The target was DNA polymerase III subunit chi from Chlamydiia, possibly a single domain of it.

Target sequence: MQKPNIIFIPVFSNQQKLGSICHYIQHHFEVGDNVLVVAPNEQATRYIDELLWKFSPESFLPHIASNTPSSEKVVITSVAQNLNQALVLINLCAEVSPIAEHFNVVYELYDQTHPEKLAQSQRRQQIYTSKQFTIVHSAALK

Starting binder, an 87-residue minibinder: GPKIRLLAPKPGFDIDDYDESNFEDVDIWSNQDPDKIADRIIKILKKYGEEKEIVAAKLYDKLRRRAPNMKEEDLEKIRERLIEYLK

Folding the sequences together gives this model.
């Protein structure tokens, strides 16, 4: 079974963090991919839901916040379950996703906005390294 | 209603700490060219099959909610463009 590519997105501010999340969701939607975004709780799910309606005036990015299966191409959820047959995972949780190996691409935040967030990011990277996943760090968005 | 600060919270903010009630409604659509708006929606709809009509209705409703000051003639132009595309 082929392991996913793990892409760590360096972020140095909260605005850059939010912009990067929206950018990669939009990018994969534009190229025809289904995207699953897993957030740590329902409050975070609702925040991303609202953010996607507001992050760009030119974006009409269809999505749904749901913890049950959906046919939407972009699903924001707080459960570690592939609800929309996505091959792209965006992990917003502190821990490595238990379903990460079932995706072709997994996006992780390399979160340098706070020492605790950086430590969490380094632990996720160590776990992927110990499991011999391919890891790439993307360029920082401006 | 009161203006809410930008989505640039304090350093160290986690996504789950943000109160969604602080999002402001900004009407950035009402002064845009309705043909360009229709073009963007149609570009999105091309990614859908049988469900195009449902998605179109969802996006049009979202537009109306986010652009309460849009002229009715511009909304009608957008609606006509979407209907023609979906025929």
């Amino acid at each position: 079974m082929q392991k996913p590519n793990i892409i760590f997105i360096p972020v140095f501010s909260n605005q850059q963090k939010l912009g990067s999340i929206c950018h990669y969701i939009q990018h994969h939607f534009e190229v025809g991919d289904n995207v699953l975004v897993v957030a740590p709780n329902e409050q975070a799910t609702r925040y991303i839901d609202e953010l996607l309606w507001k992050f760009s005036p030119e974006s009409f990015l269809p999505h749904i916040a749901s913890n049950t299966p959906s046919s939407e191409k972009v699903v924001i959820t707080s459960v570690a379950q592939n609800l929309n047959q996505a091959l792209v995972l965006i992990n917003l949780c502190a821990e490595v996703s238990p379903i990460a190996e079932h995706f072709n691409v997994v996006y992780e935040l390399y979160d340098q906005t706070h020492p605790e967030k950086l430590a969490q990011s380094q632990r996720r990277q160590q776990i992927y390294t110990s499991k011999q996943f391919t890891i790439v760090h993307s360029a920082a968005l401006k | 209603g009161p203006k809410i600060r930008l989505l640039a919270p304090k350093p160290g903010f986690d996504i789950d700490d943000y109160d969604e009630s602080n999002f402001e409604d900004v009407d950035i659509w009402s002064n845009q060219d309705p043909d360009k708006i229709a073009d963007r929606i149609i570009k999105i709809l091309k990614k859908y099959g049988e469900e195009k009509e449902i998605v179109a209705a969802k996006l049009y409703d979202k537009l109306r909610r986010r652009a309460p000051n849009m002229k009715e003639e511009d909304l009608e132009k957008i609606r006509e463009r979407l209907i023609e595309y979906l025929k």

Nothing here was measured: all structures and binding effects were computational predictions.

The first step was F13Q+F23M, which I'd call a predicted winner for binding the target. Both positions lay in binder loops. F23 had rested against the target's Y47, E50 and K54, and M23 kept these partners while also reaching L51. F13 had only grazed the target, as did Q13. Flexible methionine may have fitted this patch better than a rigid ring, but neither substitution was tested alone. The pair was carried forward, and this variant became the reference, the best design so far.

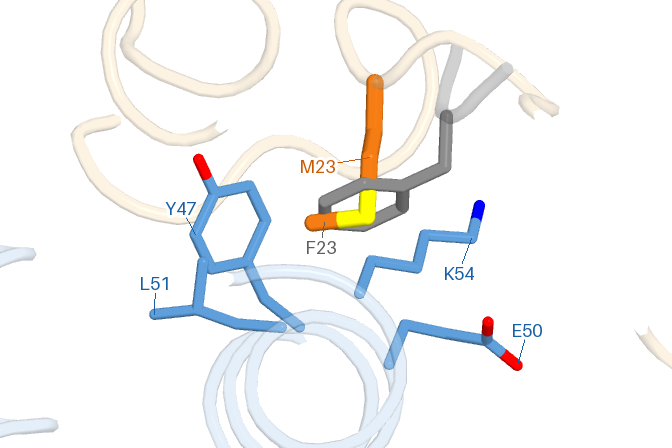
F23M beside the target's Y47, E50, L51 and K54, with the old side chain gray, the new one orange and target residues blue. Throughout, dashed lines are the polar contacts of just the one model drawn; a bond that most other predictions lack is treated as absent in the text.

For the K62Q variant, predicted binding improved greatly. Lysine and glutamine at this position in the binder's second helix both lay against the target's W53, and the binder's K58 now touched that ring too. Glutamine is polar but uncharged, so it may have eased the crowding of positive charge between the binder's K58 and R66. K62Q joined the reference.

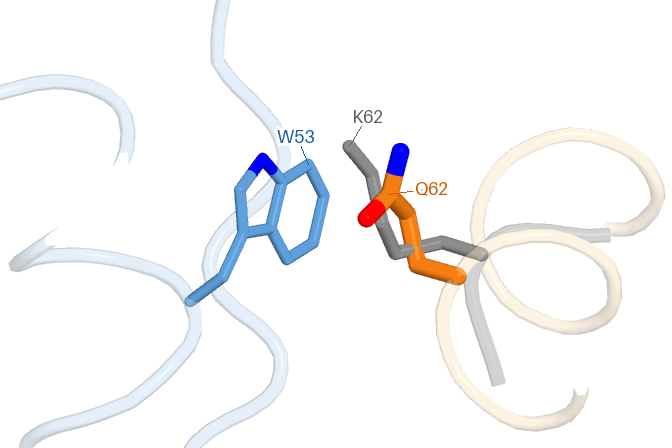
K62Q with the target's W53.

Modelled engagement of the target by the V26E variant persisted essentially unchanged. The loop valine had just brushed the target's K54, and glutamate, despite its complementary charge, found no lasting partner. The binder shifted, trading some contacts for others, and the substitution was not kept.

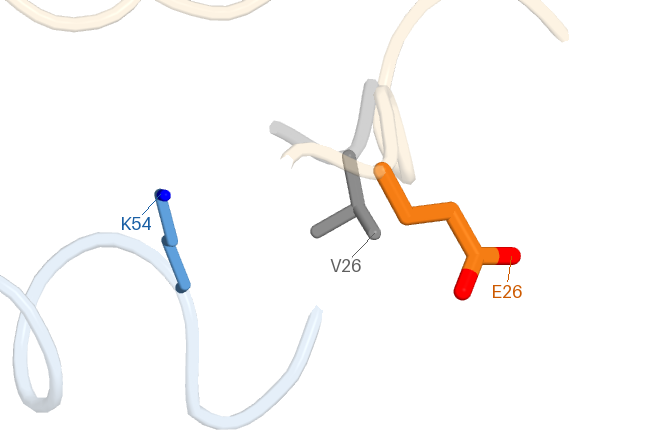
V26E near the target's K54.

I41T raised a flag for a large predicted loss of affinity. I41, in the binder's first helix, had leaned on the target's F60, and with threonine the complex could no longer be placed reliably. A smaller, more polar side chain probably covered the aromatic ring poorly, or weakened the binder's own core. I41 stayed.

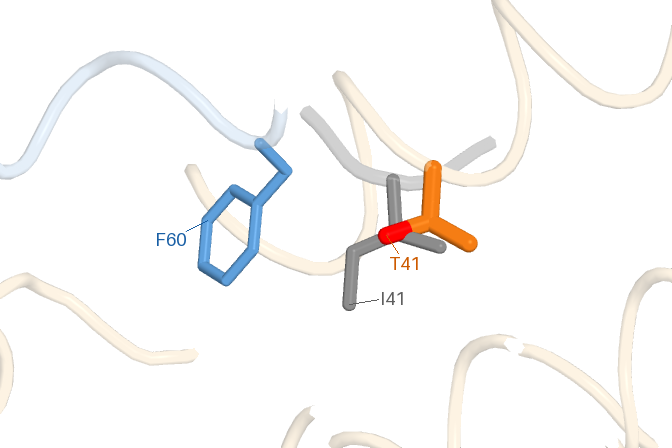
I41T and the target's F60, with the variant laid onto the earlier design's pose.

Computed binding after Y48W was far worse than that of the reference. Y48, in the loop following the first helix, had nestled against the target's F29, P62 and K73. The variant yielded no trustworthy binding arrangement. Tryptophan is bulkier and lacks tyrosine's hydroxyl, so aromatic character alone was apparently not enough. Y48 stayed.

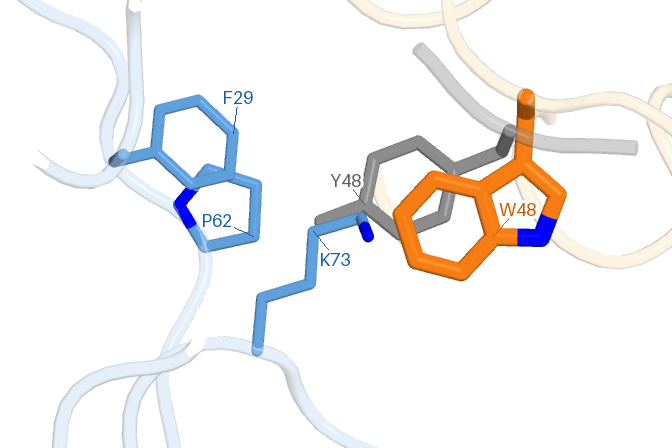
Y48W with the target's F29, P62 and K73.

I'd call R5N+P9K neutral for predicted binding. In the binder's opening loop, R5 had touched the target's Q15, while P9 had made a backbone hydrogen bond to N14 and contacted N14, L18 and Y47. N5 had no regular partner, and K9 kept only the side-by-side contact with N14. The lost interactions seemed dispensable, but the pair offered no gain and was dropped.

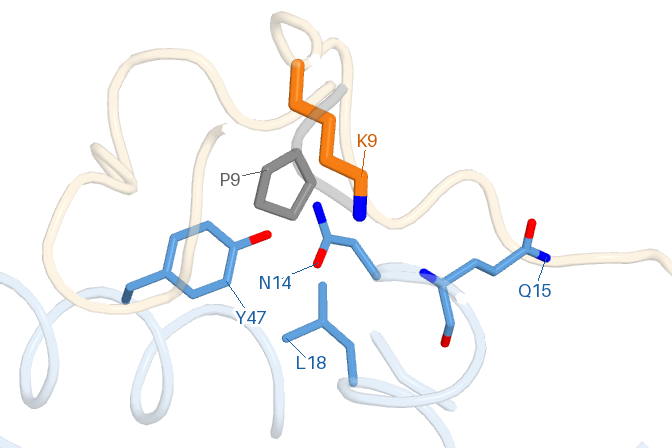
P9K with the target's N14, Q15, L18 and Y47.

For the I15M variant, computed binding improved. The loop isoleucine had sat against the target's Y47 and L92, whereas methionine only skimmed K17 and K117, so its own contacts did not explain the gain. Nearby, however, the binder's Y18 picked up the target's A44 and I48. The unbranched side chain may have let the loop settle differently, although the binder's E20 also came close to the like-charged E50 of the target. I15M was carried forward.

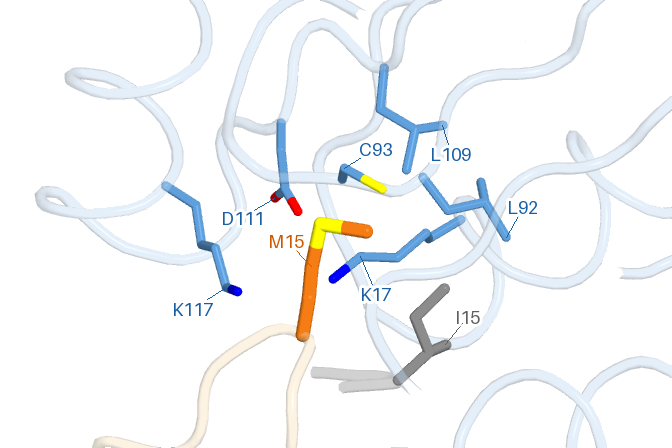
I15M with the target's K17, L92, C93, L109, D111 and K117, the old binder laid onto the new pose.

Predicted engagement by the D14E variant waned. D14, in the same loop, had made glancing contact with the target's K117, and the longer glutamate made none that lasted. Elsewhere, the salt bridge from the binder's D25 to the target's K54 disappeared, as did the contact of the binder's Q62 with F60. The cost was perhaps indirect, and D14 was retained.

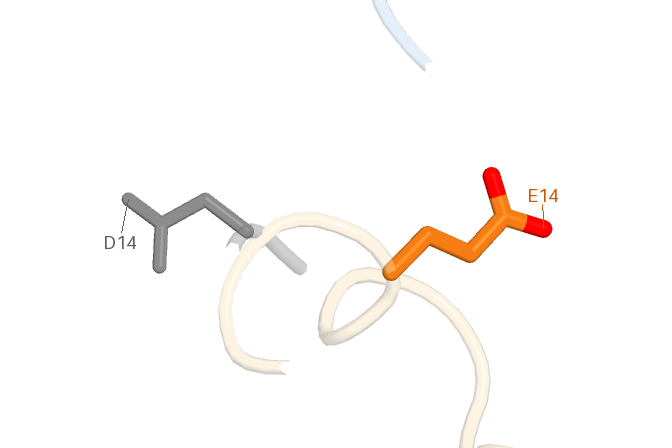
D14E, with the old binder laid onto the new pose and no target residue close enough to draw.

G12S+K58T was flagged for a large computed drop in affinity. Neither glycine nor serine at loop position 12 held on to the target. K58, in the second helix, had lain along the target's W53, hydrogen-bonded to the backbone of H63 and formed a salt bridge with E72. Short, neutral threonine did none of this. That was the likelier cause, though replacing a flexible glycine could also have mattered. The pair was discarded.

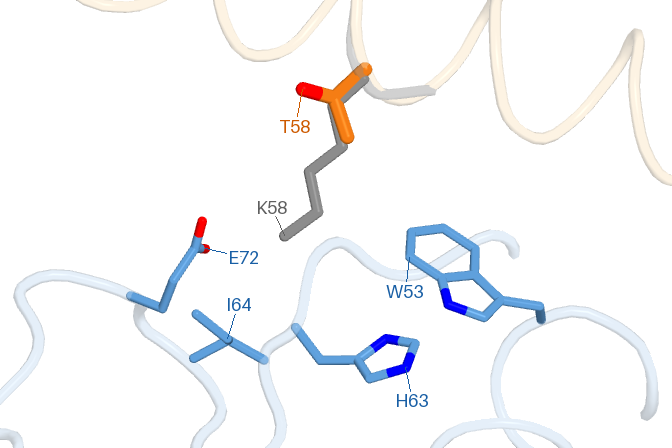
K58T with the target's W53, H63, I64 and E72.

Modelled binding after E20K was worse than that of the reference. The substitution removed a like-charge encounter with the target's E50, and the new loop lysine lay against R46, Y47 and E50. Yet R46 is itself positive, so one repulsion may simply have replaced another. The binder's D25 also lost its salt bridge to the target's K54. E20 remained.

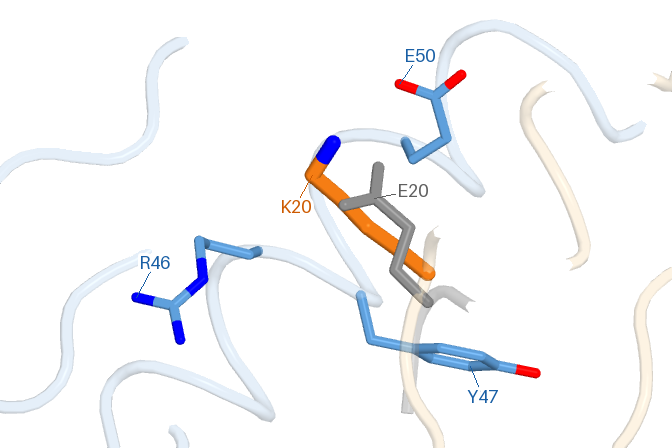
E20K with the target's R46, Y47 and E50.

I'd call L59S a heavy loser for predicted binding. From the second helix, L59 had reached the target's W53, F60 and P62, and with serine no dependable pose emerged. A small hydroxyl-bearing side chain presumably could not cover this hydrophobic cluster as leucine had. L59 stayed.

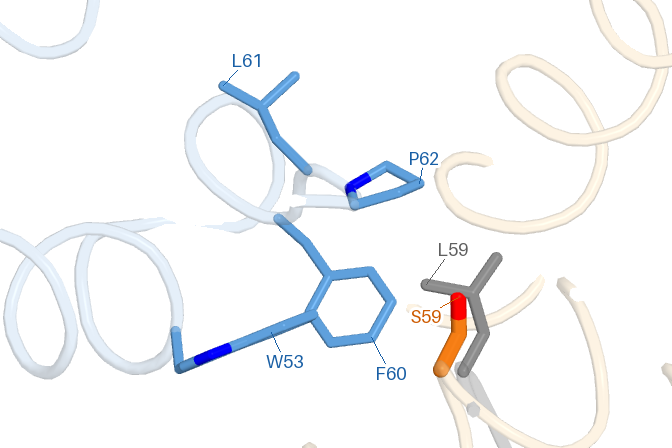
L59S with the target's W53, F60, L61 and P62.

For the L6Q+I44F variant, predicted binding deteriorated sharply. L6, in the opening loop, had contacted the target's Q15, L18 and F55, while I44, in the first helix, had fitted against F29 and P62. The variant could not be positioned with confidence. Added polarity at the first site or added bulk at the second could have been responsible, and neither was adopted.

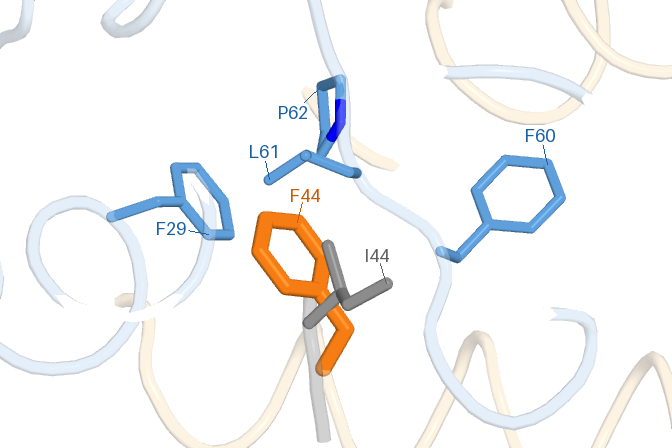
I44F with the target's F29, F60, L61 and P62.

Computed engagement by the I4F+I28T variant fell steeply. I4 had touched the target's K54 and F55, with a backbone-to-backbone hydrogen bond to F55. Phenylalanine kept both neighbors and added L51, but lacked that bond. I28 had covered the target's S56 and P57, which threonine let go. Either loop substitution could have done the damage, and both were set aside.

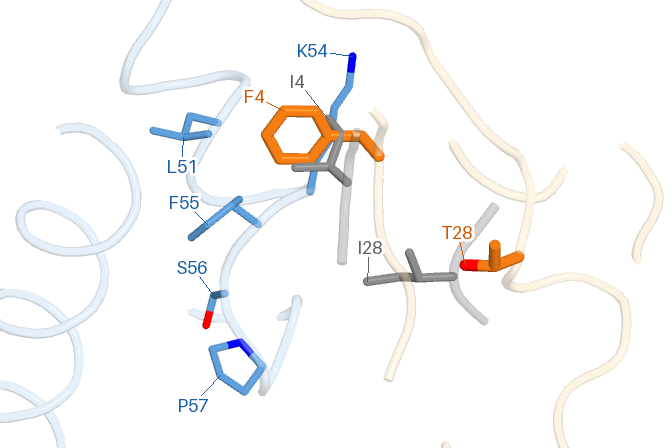
I4F+I28T with the target's L51, K54, F55, S56 and P57.

Y18K drew a flag for a predicted loss of affinity. The loop tyrosine had made a backbone hydrogen bond to the target's Q43 and spread over A44, Y47 and I48. Lysine merely grazed Q43, and the binder shifted, with its M23 and D25 both releasing the target's K54. A flat ring probably suited this largely nonpolar helix surface better than a charged chain. Y18 stayed.

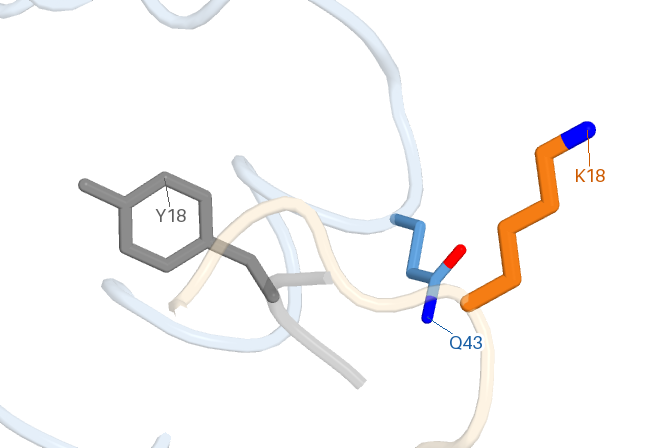
Y18K near the target's Q43, with the old binder laid onto the new pose.

Predicted binding after Q62F was far worse than that of the reference. Phenylalanine touched the target's W53 and F60 just as glutamine had, but the binder's R66 lost its contact with W53. The ring may have crowded that neighbor, a reminder that an aromatic patch does not always reward another aromatic residue. Q62 was retained.

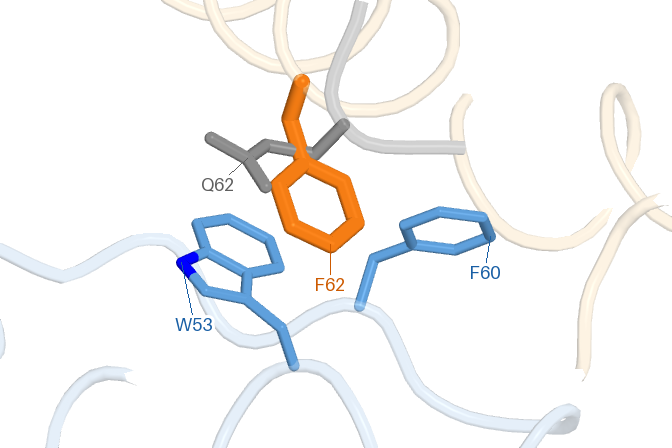
Q62F with the target's W53 and F60.

I'd call G12E+L63T a loser by a wide predicted margin. Position 12 remained without a stable target partner, and in the second helix both leucine and threonine only brushed the target's F60. Still, the binder moved, and its D25 and I28 lost the target's K54 and S56, respectively. Direct contacts explained little, so altered loop shape or internal packing was a plausible cause. Neither substitution was kept.

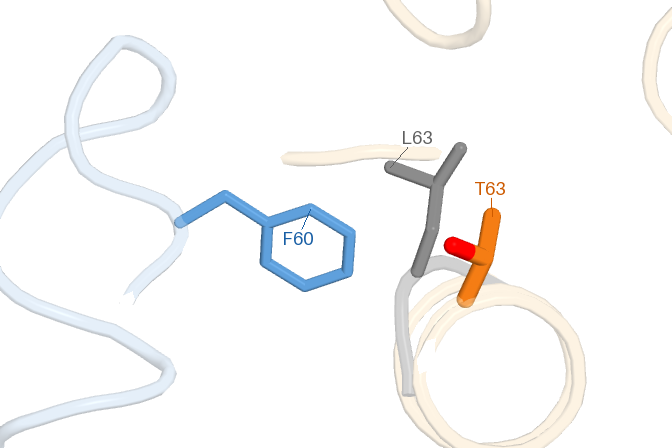
L63T near the target's F60.

For the K47Y+Q62I variant, modelled binding deteriorated. At binder position 47, in the first helix, tyrosine preserved contact with the target's F29 and E30 but lost lysine's hydrogen bond to the E30 backbone. Isoleucine at position 62 still met the target's W53 and F60. Both substitutions traded polar groups for more hydrophobic ones, and their effects could not be separated. The reference stood.

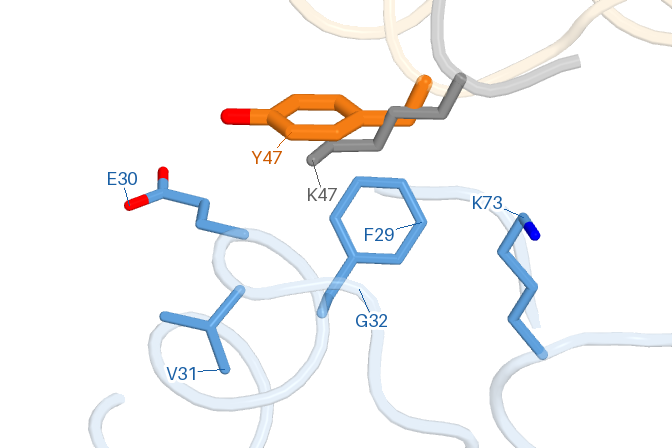
K47Y with the target's F29, E30, V31, G32 and K73.

The best design overall was therefore F13Q+I15M+F23M+K62Q, with a confidently modelled interface and far better predicted binding than the start.

Final sequence: GPKIRLLAPKPGQDMDDYDESNMEDVDIWSNQDPDKIADRIIKILKKYGEEKEIVAAKLYDQLRRRAPNMKEEDLEKIRERLIEYLK

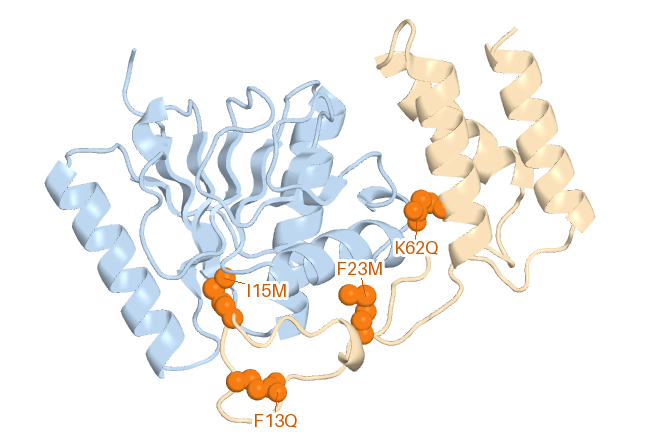
The final complex, with the target pale blue, the binder pale orange and side chains that differ from the start as orange spheres.

The predictions favored well-fitted hydrophobic side chains over the target's F29, W53, F60 and P62: the binder's I41, Y48 and L59, and probably I44. At the rim, they favored neutral, polar glutamine at binder position 62 and, on evidence from paired substitutions, lysines at 47 and 58 that reached the target's backbone, with K58 also pairing with E72.

Along the target helix from Q43 to F55, the favored binder offered an aromatic Y18, a flexible M23 and an acidic D25 facing K54. Methionine was preferred at position 15, and I4, L6 and I28 appeared worth preserving as aliphatic contacts. The predictions argued against small polar residues at 41 or 59, tryptophan at 48, phenylalanine at 62, lysine at 18 or 20, and lengthening D14. Both variants that replaced G12 also fared badly, though it was never changed alone.